# Reading a nanobody interface, one side chain at a time

Our target was a surface antigen domain-containing protein from Hyphomicrobiales.

Target sequence: MGGVSIEKAVPDSSTITGSVKQPQPVETDTGKLSDQSAIKNVVSALNFTQWGKKPVPWANPDTGSQGTITTIAENNRNNQLCREFETSREAFDGVSIYRGETCMERGGQWTVTSFAPI

Starting nanobody, numbered sequentially along the chain: EVQLVESGGGLVQAGGSLRLFCAASGFTVSSYNMAWLRQAPGKRREWVAYIHSRGYIFYADSVRDRFTISRDNAKNTVSLQMNSLKPEDTAIYFCAASRSNTLWYVRPDESYIHWGQGTQVTVSS

Co-folded model of the target and the binder:
């Protein structure tokens, strides 16, 4: 999954890409979906009474992506519990900011209802 | 008409500081992703610092902890405070604006639609 050696916590790739491999401007749907699921798991697991409204880190070892969830709000939408969030997503080839939402379904599962860059 | 105008460049001794300013006209800096990039002679232009329209800030590893990007919405400016300057920081510094949803690390020129003319920073040993 991509070496940490080409990417640090803040952007500016070095030697394996430096001038080595050009990052692809289009991310794979599989990698993005995997990151989306990792973020959902962090957001859904938060205890809103104890969380303290601090930034929440996430990382996906399968893709090498990471980021920080900076805002999370809980609301009811159509009698579903939902959490709306913003997060950075730092992939090997670039960084984006996403706004997303995850909602609890019957049976207690959380699903992502939106996830788009802003 | 959209314009970005940089100022504040100059000659400085290694270890010194400079503050660059970028004045924008024709658009509101808070509505765009704003960045500083630099180009040394014979080198590709490289990304230095970035502030997303929603206020998220990112730095290239080579300048982290030495440079600070900031935005003044009232003056419609972006600035770059540069501390602990090294001869390797010598370059023309550009202010740039983007509405792209992704900052690409390797090919930054493809991410930006408005560019200033640049300001020279020279750091002597």
């Amino acid at each position: 999954m991509g070496g940490v050696s080409i990417e640090k916590a803040v952007p500016d790739s070095s030697t394996i890409t430096g001038s080595v491999k050009q990052p692809q401007p289009v991310e794979t749907d599989t990698g993005k979906l995997s990151d989306q699921s990792a973020i959902k798991n962090v957001v859904s697991a938060l205890n809103f009474t104890q969380w303290g409204k601090k930034p929440v880190p996430w990382a996906n070892p399968d893709t090498g992506s990471q980021g920080t969830i900076t805002t999370i709000a809980e609301n009811n939408r159509n009698n579903q519990l939902c959490r709306e969030f913003e997060t950075s997503r730092e992939a090997f080839d670039g960084v984006s900011i996403y706004r997303g939402e995850t909602c609890m379904e019957r049976g207690g599962q959380w699903t992502v209802t939106s996830f788009a860059p802003i | 008409e959209v314009q970005l105008v940089e100022s504040g460049g100059g000659l400085v001794q290694a270890g010194g500081s400079l503050r660059l300013f970028c004045a924008a006209s024709g658009f509101t800096v808070s509505s765009y992703n704003m960045a500083w990039l630099r180009q040394a002679p014979g080198k590709r232009r490289e990304w230095v610092a970035y502030i997303h329209s929603r206020g998220y800030i990112f730095y290239a590893d080579s300048v982290r902890d030495r440079f600070t990007i900031s935005r003044d919405n009232a003056k419609n400016t972006v600035s770059l405070q540069m501390n602990s300057l090294k001869p390797e920081d010598t370059a023309i510094y550009f202010c740039a604006a983007s509405r792209s949803n992704t900052l690409w690390y390797v090919r930054p020129d493809e991410s930006y639609i408005h560019w200033g003319q640049g300001t020279q920073v020279t750091v002597s040993s």

Every structure and binding outcome here was predicted by computation, not measured.

## CDR3 and its flanks

We began in the nanobody's CDR3 with Tyr105Phe, which was predicted to weaken binding greatly. Tyr105 had rested against the target's Phe92, Asp93, Gly94 and Val95, with a hydrogen bond between its backbone and that of Asp93. The variant could not be placed reliably, so the contacts left open why removing a hydroxyl cost so much. The starting design remained the baseline, our best so far.

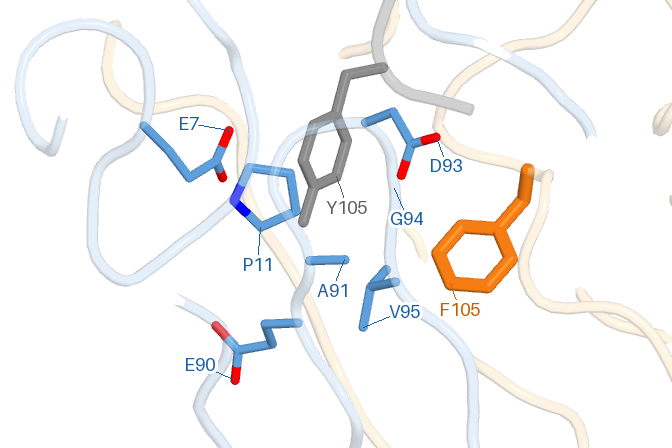
Tyr105Phe, laid onto the earlier pose, with the old side chain gray, the new one orange and target residues, including Asp93, Gly94 and Val95, blue. Throughout, dashed lines are the polar contacts of just the one model drawn; the text goes by what most predictions agree on, which may be fewer bonds.

Arg107Ser, in the same loop, was predicted to be neutral and was not kept. Arginine had only grazed the target's Pro23, and serine found no lasting partner. The pose shifted and the binder's Trp104 left the target's Pro25, suggesting that these contacts contributed little.

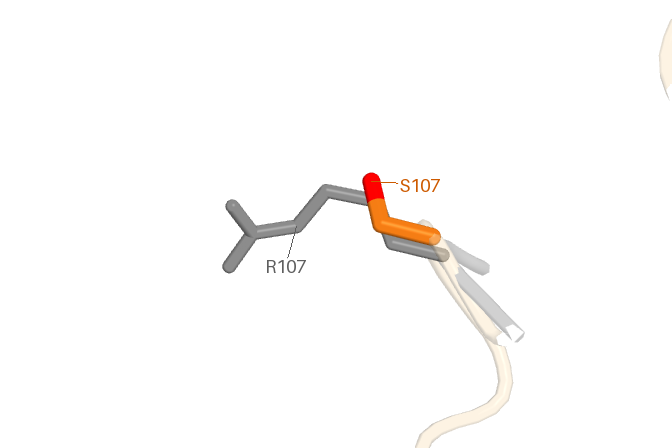
Arg107Ser, with the old binder laid onto the new pose and no target residue close enough to draw.

Next door, Val106Asn outperformed the baseline in silico and took its place. Valine had brushed the target's Pro23, whereas asparagine brushed Asp93. Again the pose moved and the binder's Trp104 lost the target's Pro25. A polar side chain may have suited this fringe position better, but such faint contacts could not settle the reason.

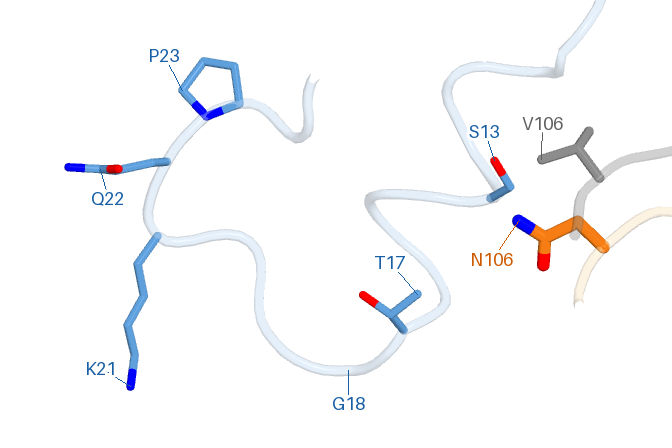
Val106Asn, shown with target residues including Lys21, Gln22 and Pro23.

On that background, Tyr112Phe was predicted to strengthen binding, and it too was carried forward. Neither ring at this CDR3 position touched the target consistently. The pose changed, so the effect may have come indirectly through the shape of the loop.

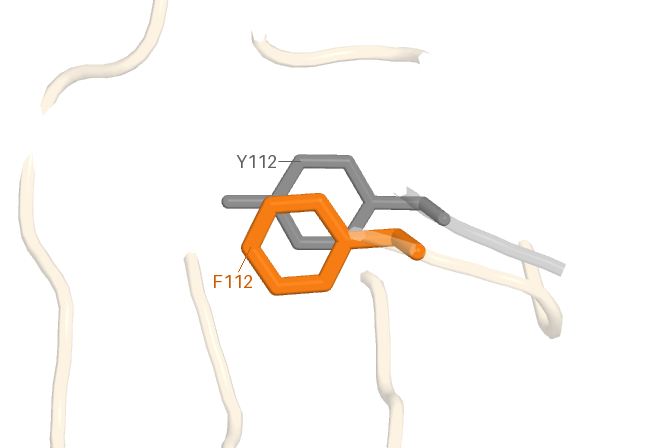
Tyr112Phe, with no target residue near enough to appear.

Its neighbour's substitution, Ile113Thr, performed about as well as the baseline in silico and was left behind. Although the pose shifted, neither the greasy isoleucine nor the more polar threonine held a contact with the target.

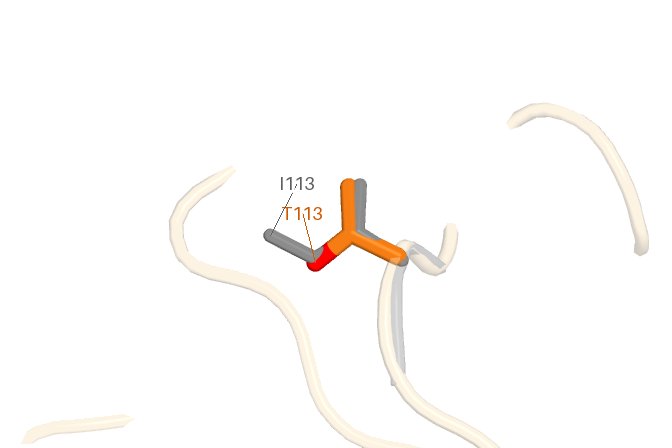
Ile113Thr, with the old binder superimposed on the new pose and no target residue in range.

Earlier in CDR3, Asn101Ser was predicted to leave binding essentially unchanged, so we kept asparagine. Despite a change of pose, both residues leaned on the target's Pro117 and hydrogen-bonded to its Ser96 through their backbone. A backbone bond needs no particular side chain, which may explain the tolerance.

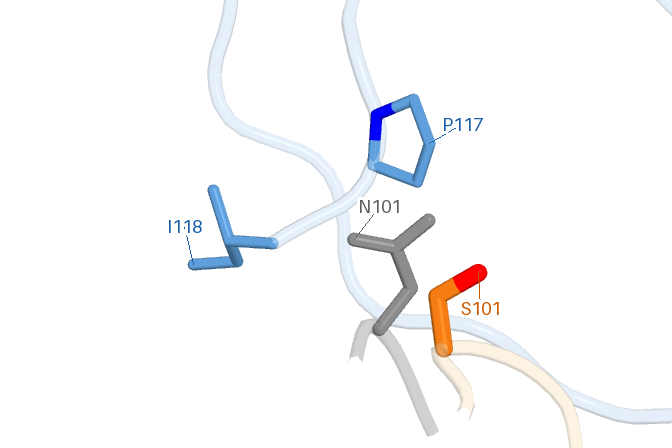
Asn101Ser beside the target's Pro117 and Ile118.

## CDR2 and CDR3 along the target's strands and loop

The next step took us to CDR2, where Tyr56Asp was predicted to be deleterious and was dropped. Tyrosine had hydrogen-bonded to the target's Thr70 and Glu86 while lying against both, as well as Ser88 and Ile97. Aspartate retained only Ile97, and the shifted pose cost the binder's His52 its packing against the target's Ile118. Aspartate was probably too short for those bonds, and its charge a poor match for Glu86.

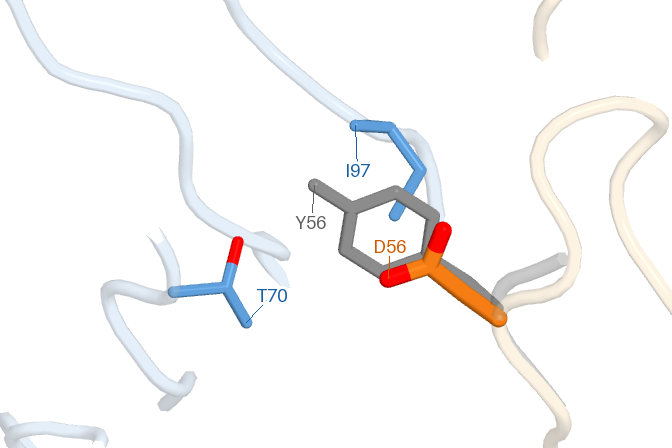
Tyr56Asp with the target's Thr70 and Ile97, the old binder laid onto the new pose.

Back in CDR3, Tyr105Asn underperformed the baseline by a wide margin in silico. Asparagine kept the backbone bond and packing with the target's Asp93, and even added a hydrogen bond to the backbone of Phe92. But the packing against Phe92, Gly94 and Val95 disappeared, and the new bond apparently could not replace it. Tyrosine stayed.

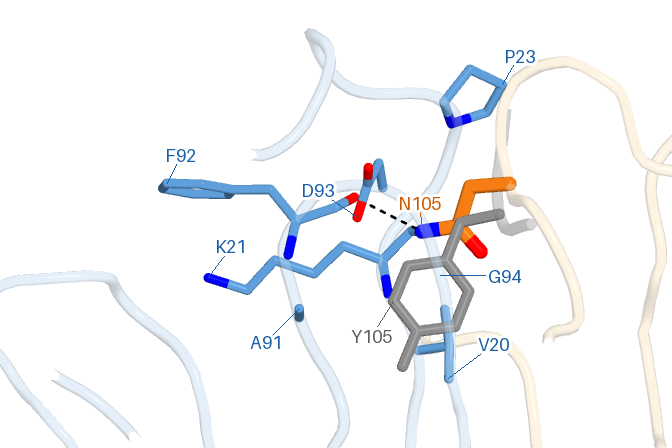
Tyr105Asn near the target's Phe92, Asp93 and Gly94, with the old binder overlaid on the new pose.

Tyr105His was also predicted to be strongly deleterious, leaving the baseline unchanged. Histidine preserved the backbone bond and lay against the target's Asp93 and Gly94, but missed Phe92 and Val95. The binder's Tyr50 met Val95 in the altered pose, while its His52 stopped packing against the target's Ile118. A smaller aromatic ring seemed insufficient.

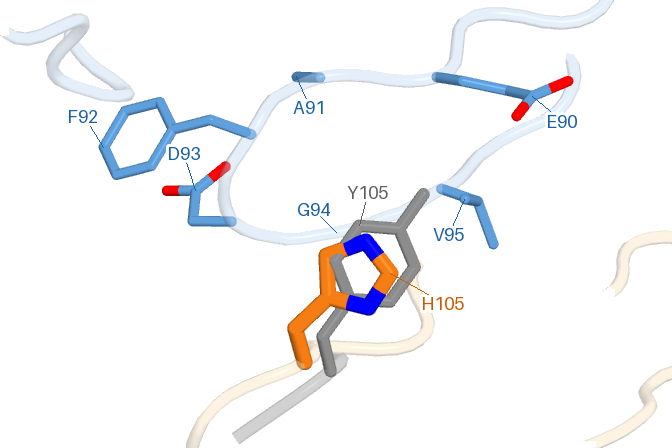
Tyr105His alongside the target's stretch from Glu90 to Val95.

With Leu103His, in the same loop, predicted binding weakened sharply, and we retained leucine. Leu103 had held the target's Val95 through both a backbone-to-backbone hydrogen bond and packing. A polar ring may have been a poor partner for valine, though the variant gave no trustworthy pose in which to check.

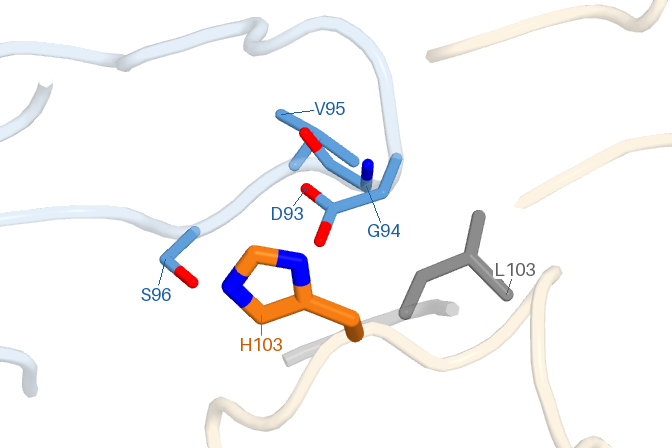
Leu103His, laid onto the earlier pose, beside the target's Asp93, Gly94, Val95 and Ser96.

In CDR2, Phe58Trp underperformed in silico and was set aside. Phenylalanine had covered the target's Ser88, Glu90, Val95 and Ile97. Tryptophan exchanged the Glu90 packing for a hydrogen bond and kept the rest. Meanwhile, the binder's Asn101 replaced its His52 in packing against the target's Ile118. Perhaps accommodating the larger ring cost more than the bond returned.

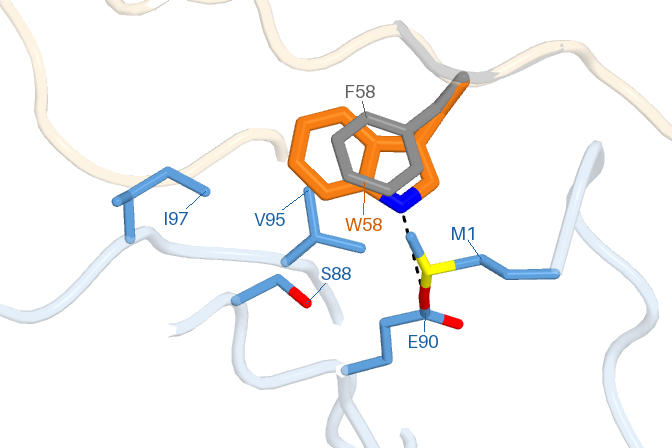
Phe58Trp among the target's Ser88, Glu90, Val95 and Ile97, with the old binder laid onto the new pose.

Tyr105Val, in CDR3, was predicted to weaken binding severely and was discarded. Valine kept only the packing and backbone bond with the target's Asp93, and the binder's His52 again lost its packing partner, the target's Ile118. Hydrophobicity without the reach of tyrosine appeared to offer little here.

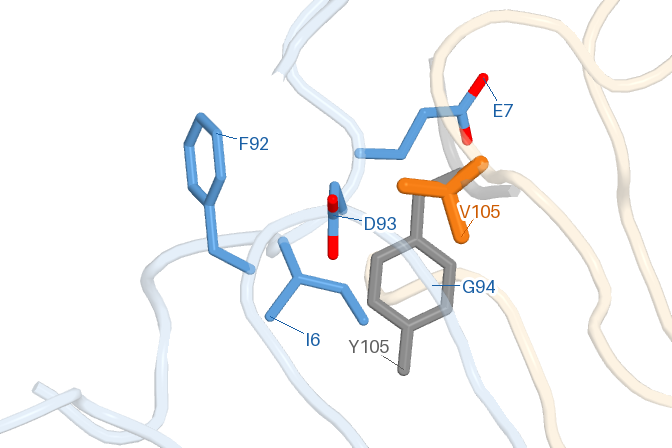
Tyr105Val with the target's Phe92, Asp93 and Gly94, the old binder superimposed on the new pose.

## The CDR3 stretch from position 100 to 105

Ser100Lys was predicted to be beneficial, and it joined Asn106 and Phe112 in the baseline. Neither serine nor lysine made a persistent target contact, although the pose moved. A positive charge might have complemented acidic target residues from a distance, but no direct interaction accounted for the gain.

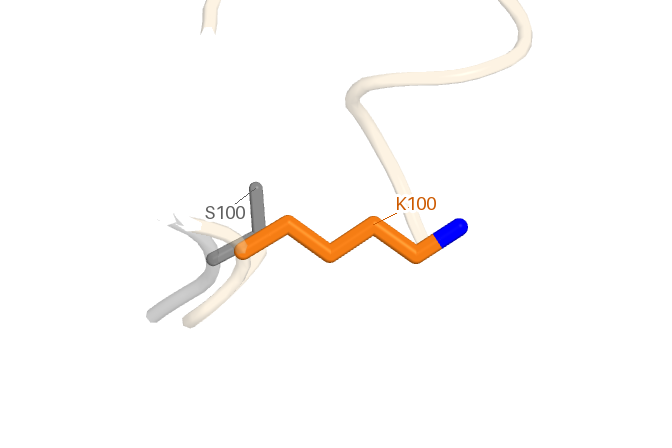
Ser100Lys, with no target residue close enough to be shown.

Against this baseline, Leu103Tyr underperformed heavily in silico and was not adopted. Like leucine, tyrosine packed against the target's Val95 and bonded to its backbone, so the contacts alone did not explain the loss. The pose shifted, perhaps because the ring fitted the space differently.

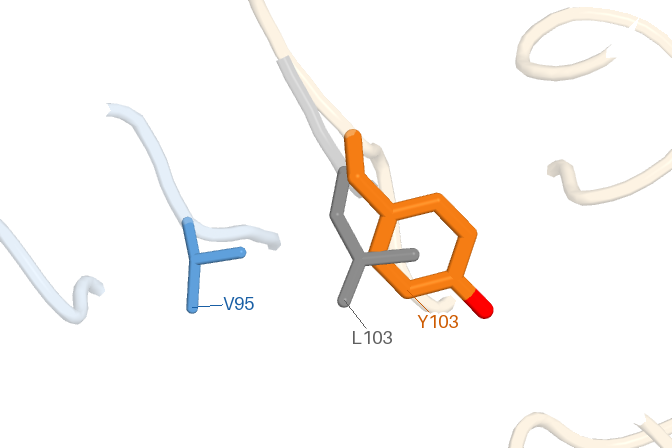
Leu103Tyr beside the target's Val95, with the old binder overlaid on the new pose.

Tyr105Asp was predicted to be highly deleterious, so tyrosine remained. Aspartate held the backbone bond and packing with the target's Asp93 but gave up Phe92, Gly94 and Val95. The binder's Asn101 also lost its bond to the target's Ser96. Reduced coverage was a likely cause, possibly compounded by placing one carboxylate near another.

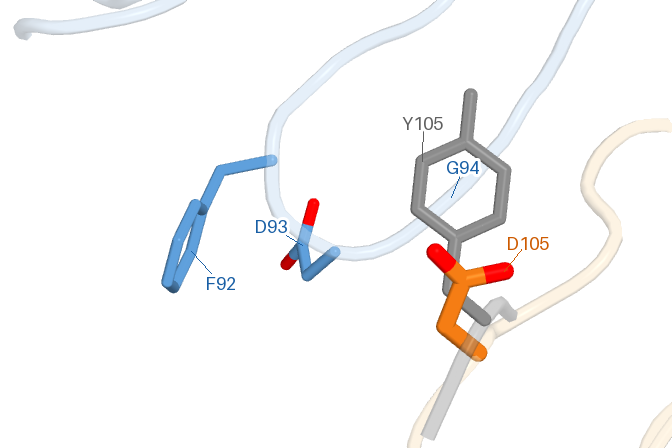
Tyr105Asp near the target's Phe92, Asp93 and Gly94, the old binder laid onto the new pose.

Tyr105Lys was predicted to weaken binding too, though less drastically, and was passed over. Lysine kept the backbone bond, lay along the target's Glu90, Asp93 and Gly94, and formed a salt bridge with Glu90. It missed Phe92 and Val95, and the binder's Leu103 also stopped packing against Val95. Length and favorable charge may have partly compensated for the missing ring.

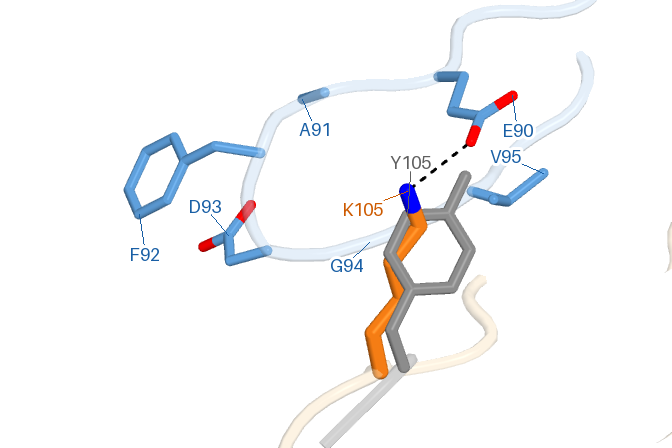
Tyr105Lys alongside target residues Glu90 through Val95.

Leu103Val brought a large predicted weakening of binding, and leucine stayed. The backbone bond to the target's Val95 survived, but the shorter side chain no longer packed there. As the pose shifted, the binder's Tyr50 reached Val95 and its His52 lost packing with the target's Ile118. Together with histidine and tyrosine, this suggested that position 103 depended on leucine's particular size and shape.

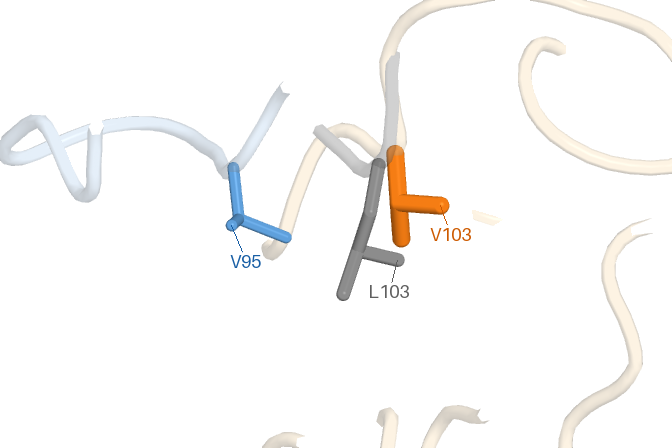
Leu103Val beside the target's Val95, with the old binder superimposed on the new pose.

## CDR2 at the target's C-terminus

His52Leu underperformed the baseline in silico and was not carried forward. Histidine had nestled against the target's Ile97 and Ile118 and hydrogen-bonded to the Ile118 backbone. Leucine, whose side chain cannot make that bond, kept only Ile97. The binder's Asn101 traded the target's Ser96 and Pro117 for a bond to Ile118, and its Leu103 lost packing against Val95. A new salt bridge from the binder's Arg64 to the target's Glu90 apparently did not offset these losses.

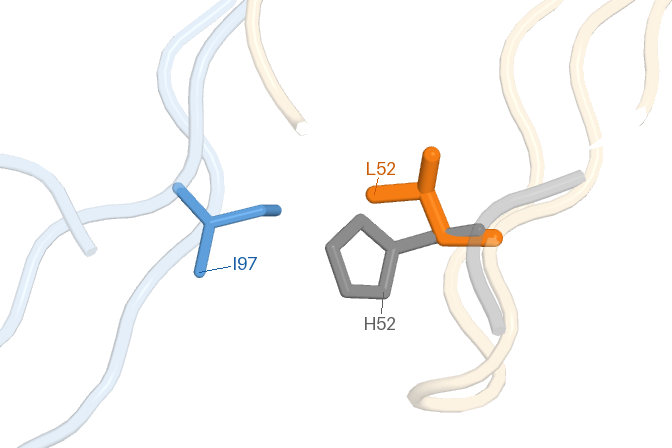
His52Leu beside the target's Ile97, with the old binder laid onto the new pose.

## The whole interface

The best design combined Ser100Lys, Val106Asn and Tyr112Phe. It far outperformed the start in silico, and its interface was predicted with confidence.

Final nanobody sequence: EVQLVESGGGLVQAGGSLRLFCAASGFTVSSYNMAWLRQAPGKRREWVAYIHSRGYIFYADSVRDRFTISRDNAKNTVSLQMNSLKPEDTAIYFCAASRKNTLWYNRPDESFIHWGQGTQVTVSS

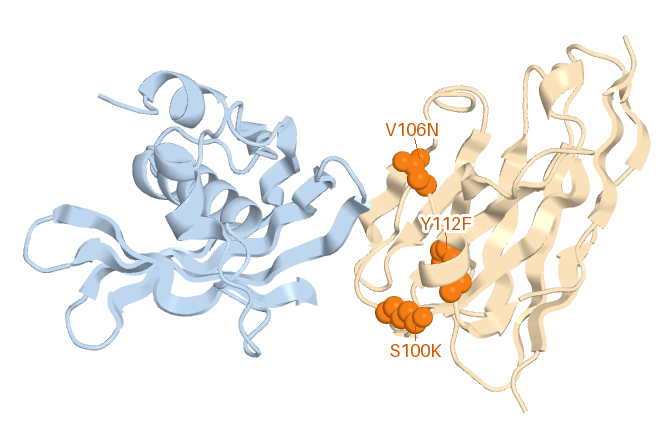
The whole final complex, with the target pale blue, the binder pale orange and side chains differing from the start as orange spheres.

So what did this target want? In the binder's CDR3, the predictions favored leucine at 103, fitted against the target's Val95, and tyrosine at 105, spread across Phe92 to Val95. Every replacement tried at either position underperformed, even when the backbone hydrogen bond survived.

In CDR2, they favored histidine at 52 and tyrosine at 56, both combining packing with hydrogen bonds, and phenylalanine over tryptophan at 58. The binder's Arg54, Thr102 and Trp104 also engaged the target, but were never varied. At the margins, the predictions preferred Lys100, Asn106 and Phe112 for reasons the contacts left unclear, and tolerated the substitutions tried at 101, 107 and 113.

What they advised against was shortening the central side chains, putting bulkier rings at 58 or 103, or placing aspartate at 56 or 105 near the target's own acids. Above all, they favored preserving well-fitted packing over trading it for a new hydrogen bond or salt bridge.